# Designing a minibinder for a JAB1/MPN/MOV34 domain

The target is a JAB1/MPN/MOV34 metalloenzyme domain-containing protein from Sphingomonadales.

Target sequence: MWVMEIEVTSAVLKRLRSEAERAAPEECCGILLGGGNSIADALPAANVAQDPRRHFEVDPQTLVDAHRAARAGGPEVAGYYHSHPMGPAFPSATDRAMASGDGRIWAIIGKDDVTFWRDGEEGFLRLSCRLRER

Starting binder sequence: MTIEEVKEALKENIEALEYHIETLEQKLADRAAGKAPPGLEFQIEMYKKAIRNAIRAIERLIKILEGLEAQ

Computed backbone of the complex, before any changes:
Amino acid sequence: MWVMEIEVTSAVLKRLRSEAERAAPEECCGILLGGGNSIADALPAANVAQDPRRHFEVDPQTLVDAHRAARAGGPEVAGYYHSHPMGPAFPSATDRAMASGDGRIWAIIGKDDVTFWRDGEEGFLRLSCRLRER
Amino acid sequence: MTIEEVKEALKENIEALEYHIETLEQKLADRAAGKAPPGLEFQIEMYKKAIRNAIRAIERLIKILEGLEAQ
């Protein structure tokens, strides 16, 4: 049975919103770091998509480095984030096609909200978010 | 789903398919040009999978549309 709730620190939420604001009208993106069902850090990455106003692609070097760090005992790659500066904080058709069903968490930052989704084998599952101060 | 919702979902998925094809083409051009950024082969496989996923979504939506239009 999948966990329907995740914990996110207030620092992570602030960083996600700040990165989305700085990047607009382009999508920002990056990596969520944590363990279990908890997100404790966010690692910004360059958006290397051909059309960054409408799409995102996490810089491959940042992604490789994050996985290498996790294998060396650092924080696990819990998932990814990206922003929708001109649209809702919901997965697009592009997001759904890219999702591999690997159980990772996607955070989507809209203009007024941040939403969290589990990338399950049958599609994205909306997660509830509990804010943690630490 | 209504017929109109299915048609809108089809449009969105066709656009997603076109985008992932364009991205794959760029990755293949990079490989042919001798560029080797980290994870290029993994990305090529990832975008191939995204294309297959978009095609499957379109196929499912077409079947739903045919069923709704037969009513």

All structures and binding effects described here are computed, not measured.

## Along helices 1 and 2 and the connecting loop

Q: Is the binder variant Q26F/A50I worse at binding the target than the starting design?

A: Yes, it is predicted to be far worse. Originally, binder Q26 in helix 1 rests against target Q50, and binder A50 in helix 2 against target A97 and M98. The variant has no reliable placement. Isoleucine may crowd a spot suited to alanine, though either mutation could be responsible.

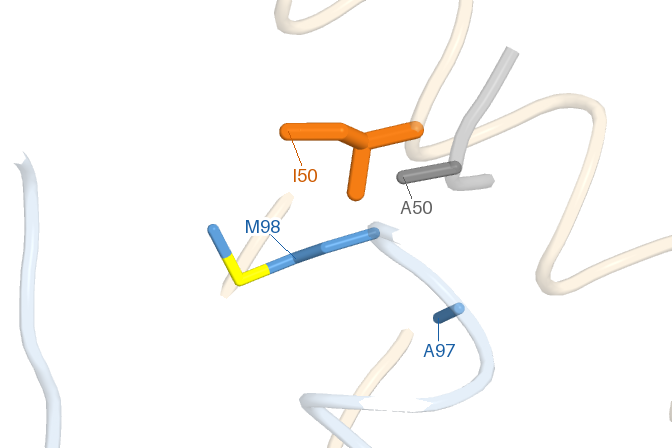
Binder mutation A50I, with the old side chain in gray, the new one in orange and target A97 and M98 in blue. Only one of the repeated predictions is pictured each time, with dashes for its possible hydrogen bonds; the discussion ignores those that don't recur across predictions.

Q: Relative to the starting design, would K27N with P38V be expected to raise or lower binding?

A: Lower it greatly, most likely. Binder K27 forms a salt bridge with target E57, and binder loop residue P38 meets target Q61. The new contacts are uncertain, but asparagine lacks lysine's charge, and losing proline may loosen the loop.

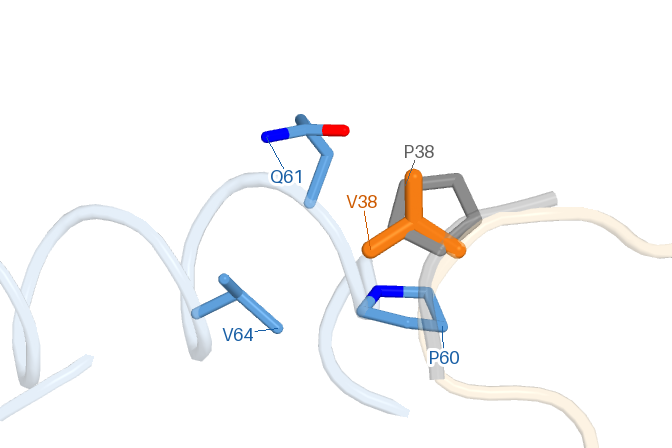
P38V beside target P60, Q61 and V64.

Q: Do N13S and E15M disrupt the binder's association with the target?

A: Yes, predicted association weakens. In helix 1, binder N13 only grazes target A93 and R96, as binder E15 does target R54. The variant cannot be placed with confidence, and such faint contacts do not explain the loss.

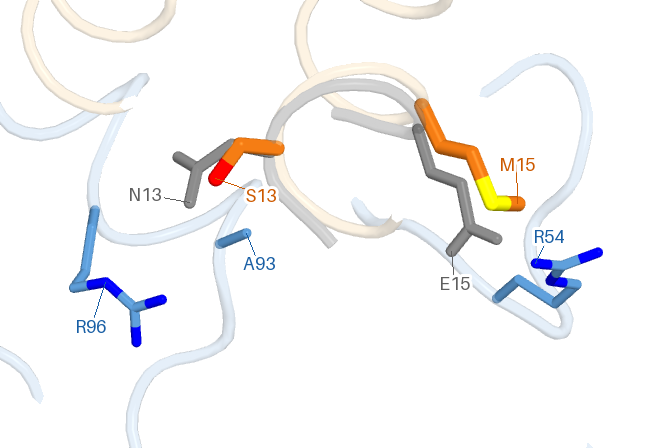
N13S and E15M with target R54, A93 and R96.

Q: Consider G39A with Q43M. Does the pair raise, lower or preserve binding?

A: It raises predicted binding, and this variant becomes the current lead. Binder Q43 in helix 2 hydrogen-bonds to target E57 and touches target P60; methionine instead lies against E57. In the binder's loop, G39 has no lasting contact, whereas A39 brushes target P60 and V64, and binder P38 now reaches P60 too. Better nonpolar packing may explain the gain, but neither mutation can be credited alone.

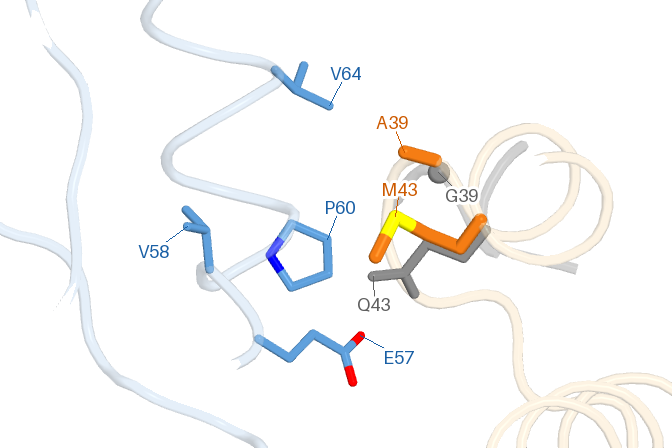
Q43M and G39A with target E57, V58, P60 and V64.

Q: Is the K49H/A50L variant worse at binding than the current lead?

A: Yes, it is computed to be much worse. In the lead, binder K49 lies against target S100 and hydrogen-bonds to its backbone, while binder A50 meets target A97 and M98. No dependable complex emerges. Histidine may be too short for that bond, and leucine too bulky for alanine's place.

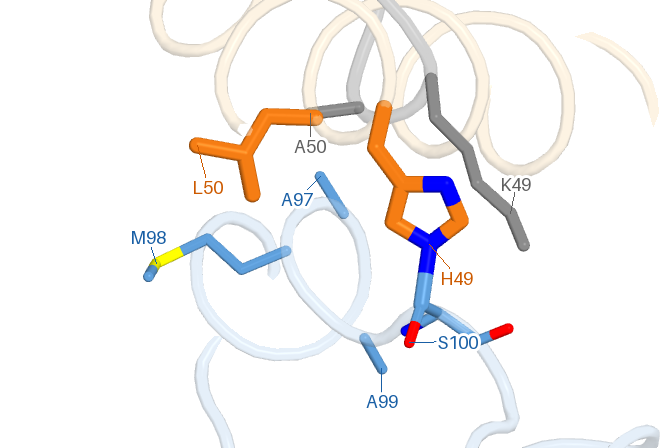
A50L and K49H with target A97, M98, A99 and S100.

Q: Would Q26L with A50L be expected to raise or lower binding relative to the current lead?

A: Most likely lower it, by a wide margin. In the lead, binder Q26 hydrogen-bonds to target Q50, which a leucine side chain cannot do. The variant's position is unresolved, but crowding of target A97 and M98 by binder L50 is again plausible.

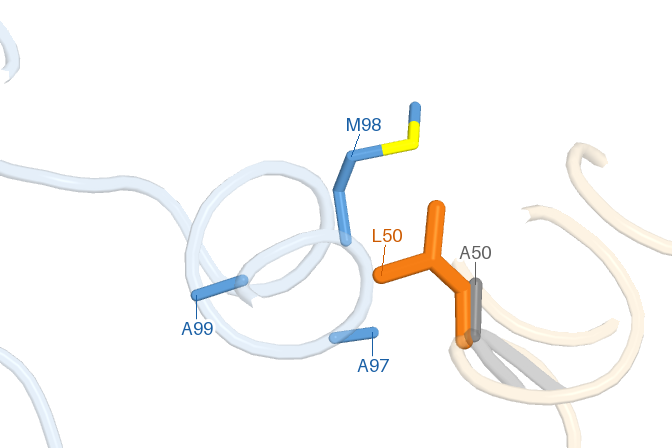
A50L laid onto the earlier design's pose, with target A97, M98 and A99.

Q: Do E15W and Y19E disrupt association?

A: Yes, severely, according to the prediction. Binder Y19 sets its ring against target H55 and T94, while binder E15 only skims target R54. The variant has no trustworthy fit. Trading a broad aromatic surface for a carboxylate may cost packing, though tryptophan could also interfere.

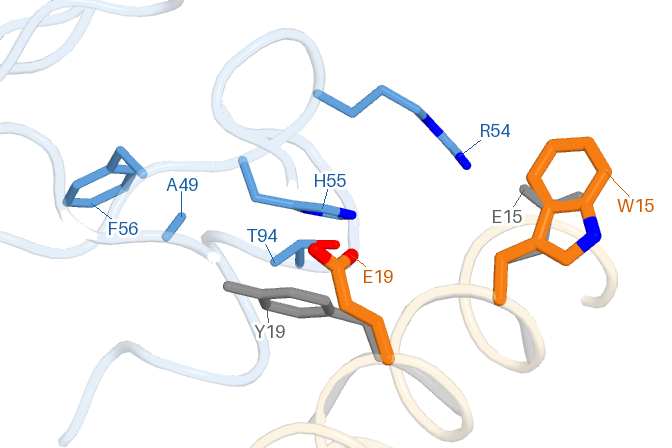
Y19E and E15W laid onto the earlier design's pose, with target A49, R54, H55, F56 and T94.

Q: Consider A16E with N53Y. Is binding raised, lowered or preserved?

A: Modelled binding is sharply lowered. Binder A16 nestles against target A93 and T94, and binder N53 hydrogen-bonds to the backbone of target A97 and A99. The new contacts are unknown. Glutamate may force a charge into a tight space, and tyrosine probably cannot reproduce the small amide's bonds.

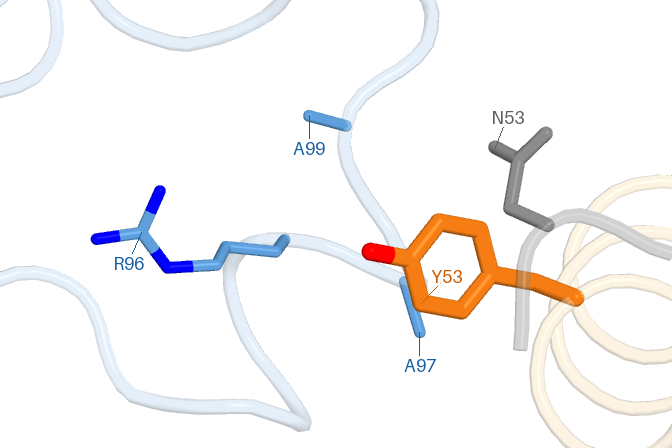
N53Y with target R96, A97 and A99.

Q: Is the P38A/A50R variant a worse binder than the current lead?

A: Yes, it is predicted to be far worse. Binder P38 lies against target P60 and Q61, and binder A50 against target A97 and M98. The variant finds no convincing arrangement. Alanine may relax the loop, while long, charged arginine seems ill suited to a close nonpolar contact.

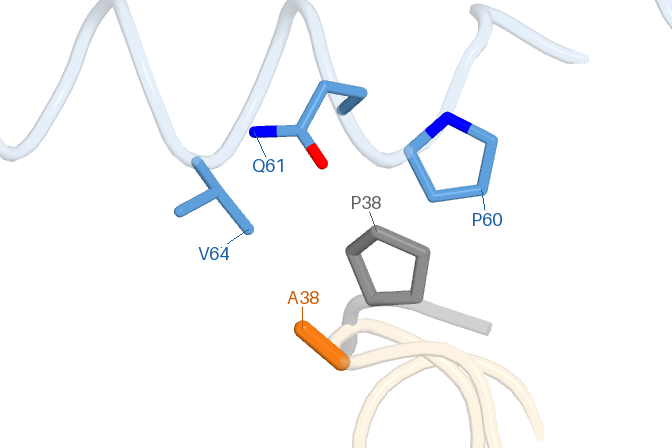
P38A laid onto the earlier design's pose, with target P60, Q61 and V64.

## Helix 2 opposite target M98 and S100

Q: Would M46T with K49Q be expected to raise or lower binding?

A: Neither; it would likely stay about the same, so the current lead is kept. Binder T46 touches target M98, as M46 does. Binder Q49 loses lysine's hydrogen bond to target S100 and only grazes target A97, and binder M43 loses contact with target E57. These lost contacts may be dispensable, unless the mutations offset each other.

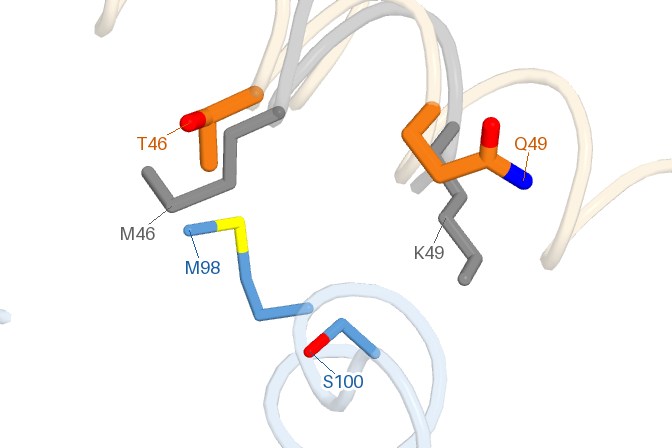
K49Q and M46T with target M98 and S100.

## Across the helical face, from target Q50 to M98

Q: Do N13A and Q26L disrupt association?

A: Yes, computed association is weaker. Binder A13 keeps a faint contact with target A93 but loses the one with target R96. Binder L26 still touches target Q50, without glutamine's hydrogen bond. That bond may be worth more than packing alone, although this trial does not isolate it.

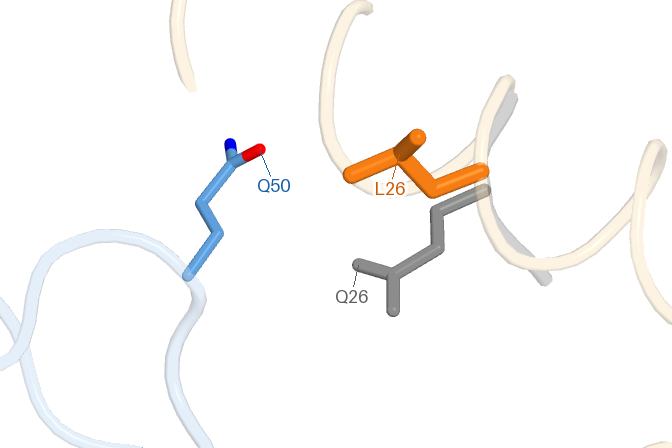
Q26L beside target Q50.

Q: Consider A16V with M43N. Does the pair raise, lower or preserve binding?

A: It lowers predicted binding. Binder V16 retains alanine's contacts with target A93 and T94, whereas binder N43 only skims target E57 and P60. The shorter side chain gives up methionine's packing against E57, a plausible cause, though valine's bulk may also count.

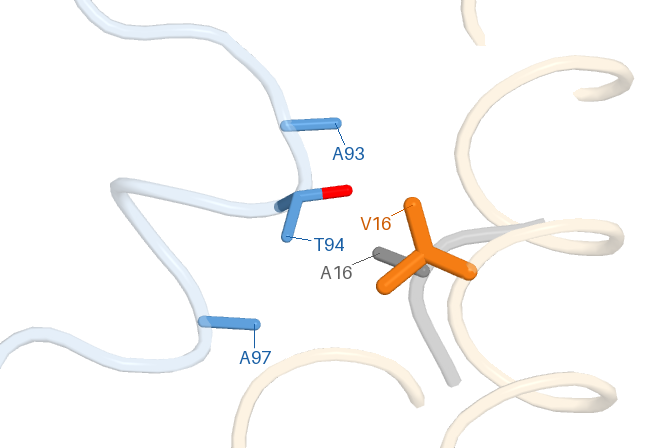
A16V with target A93, T94 and A97.

Q: Is the E15D/Y19M variant worse at binding than the current lead?

A: Yes, it is modelled as much worse. Binder D15 loses glutamate's light touch on target R54, while binder M19 still meets target H55 and T94. These contacts hardly explain so large a drop. Perhaps a flexible chain cannot stand in for tyrosine's flat ring.

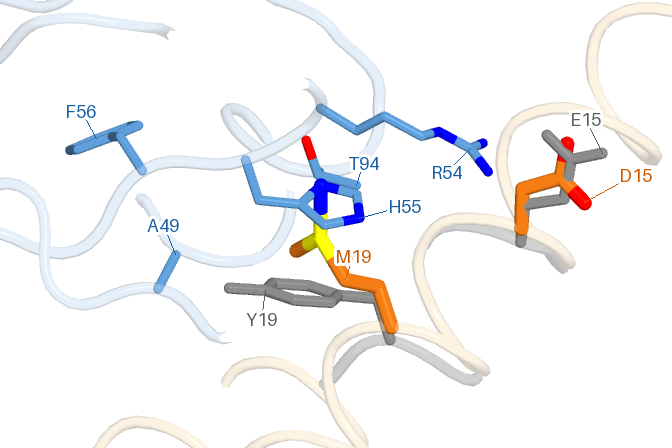
Y19M and E15D with target A49, R54, H55, F56 and T94.

Q: Relative to the current lead, would Y19I with P38R be expected to raise or lower binding?

A: Lower it steeply, most likely. The binder gives up both the tyrosine against target H55 and T94 and the proline against target P60 and Q61. The variant's placement is uncertain, and lost ring packing or a looser loop could each contribute.

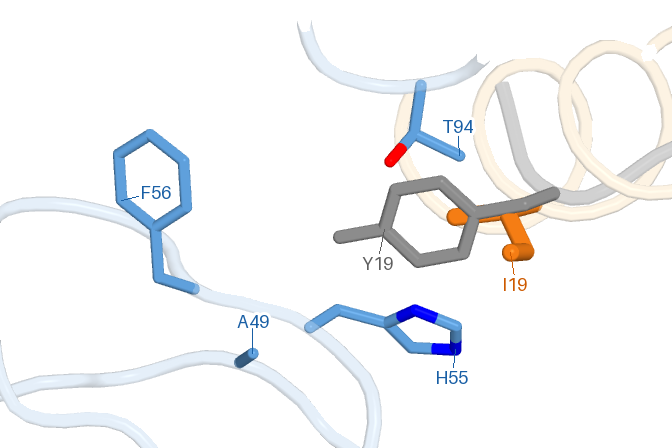
Y19I with target A49, H55, F56 and T94.

Q: Do Q26S and A50L disrupt association?

A: Yes, predicted association is strongly disrupted, with no reliable complex. Serine may be too short for binder Q26's hydrogen bond to target Q50. Every trial that enlarges binder A50 fares far worse, suggesting little room against target A97 and M98, although each includes a second mutation.

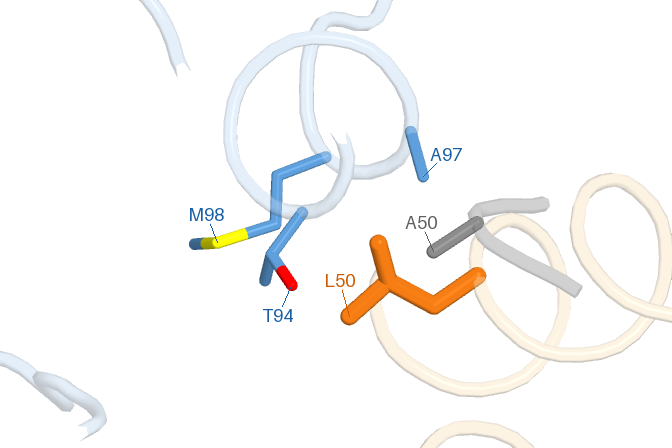
A50L with target T94, A97 and M98.

## Helix 1 and the loop

Q: Consider A9E with H20V. Is binding raised, lowered or preserved?

A: Predicted binding is greatly raised, and both mutations join the current lead. Binder A9 has no lasting contact, but E9 forms a salt bridge with target R96. Binder H20 hydrogen-bonds to the backbone of target T94 and rests on target M98, whereas V20 only brushes M98. The new charge pair may outweigh those losses, or valine may spare the cost of burying a polar histidine. The trial cannot separate the two.

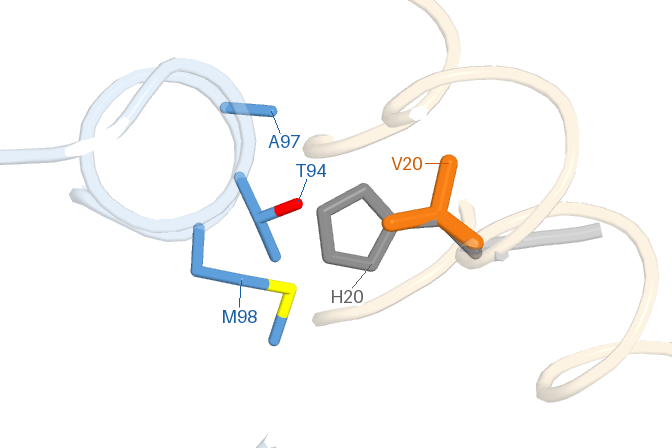
H20V with target T94, A97 and M98.

Q: Is the Y19R/A39G variant worse at binding than the current lead?

A: Yes, it is computed to be far worse. Binder R19 lies against target H55 and hydrogen-bonds to both H55 and T94, the residues tyrosine rests on. Binder G39 loses alanine's light contacts with target P60 and V64. Added hydrogen bonds may not repay the loss of an aromatic ring, though a more flexible loop could share the blame.

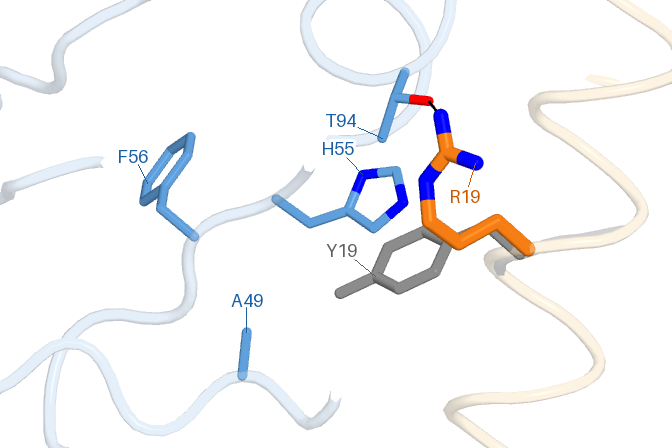
Y19R with target A49, H55, F56 and T94.

## The whole interface

The best design carries A9E, H20V, G39A and Q43M. It is predicted to bind far better than the starting design, and its interface is modelled with confidence.

Final binder sequence: MTIEEVKEELKENIEALEYVIETLEQKLADRAAGKAPPALEFMIEMYKKAIRNAIRAIERLIKILEGLEAQ

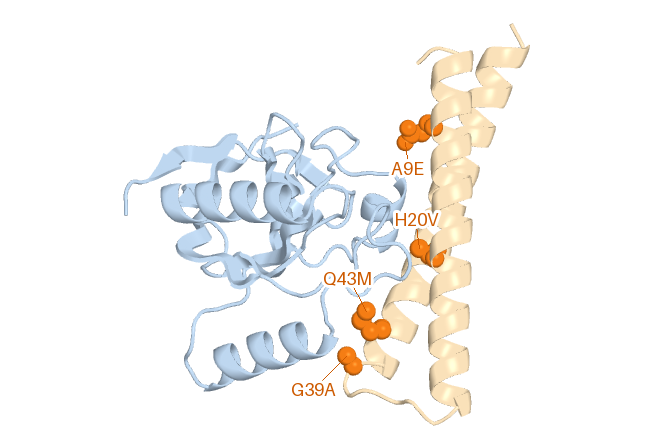
The final complex, with the target in pale blue, the binder in pale orange and the side chains that differ from the start as orange spheres.

Because the mutations come in pairs, preferences at single positions are inferences. On binder helix 1, the predictions favor an acidic residue at 9 for target R96, together with valine at 20. They also favor keeping a small alanine at 16 against target A93 and T94, aromatic tyrosine at 19 against target H55 and T94, a hydrogen-bonding glutamine at 26 for target Q50, and a positive lysine at 27 for target E57.

In the binder's loop and helix 2, they favor proline at 38, alanine at 39 paired with methionine at 43, alanine at 50 against target A97 and M98, and asparagine at 53 for the target backbone. Binder Y47 hydrogen-bonds to target E57 and touches target M98, but is untested. Binder positions 46 and 49 appear more tolerant, accepting threonine and glutamine together.

Above all, the predictions argue against enlarging binder A50, replacing the ring of binder Y19 or removing binder P38.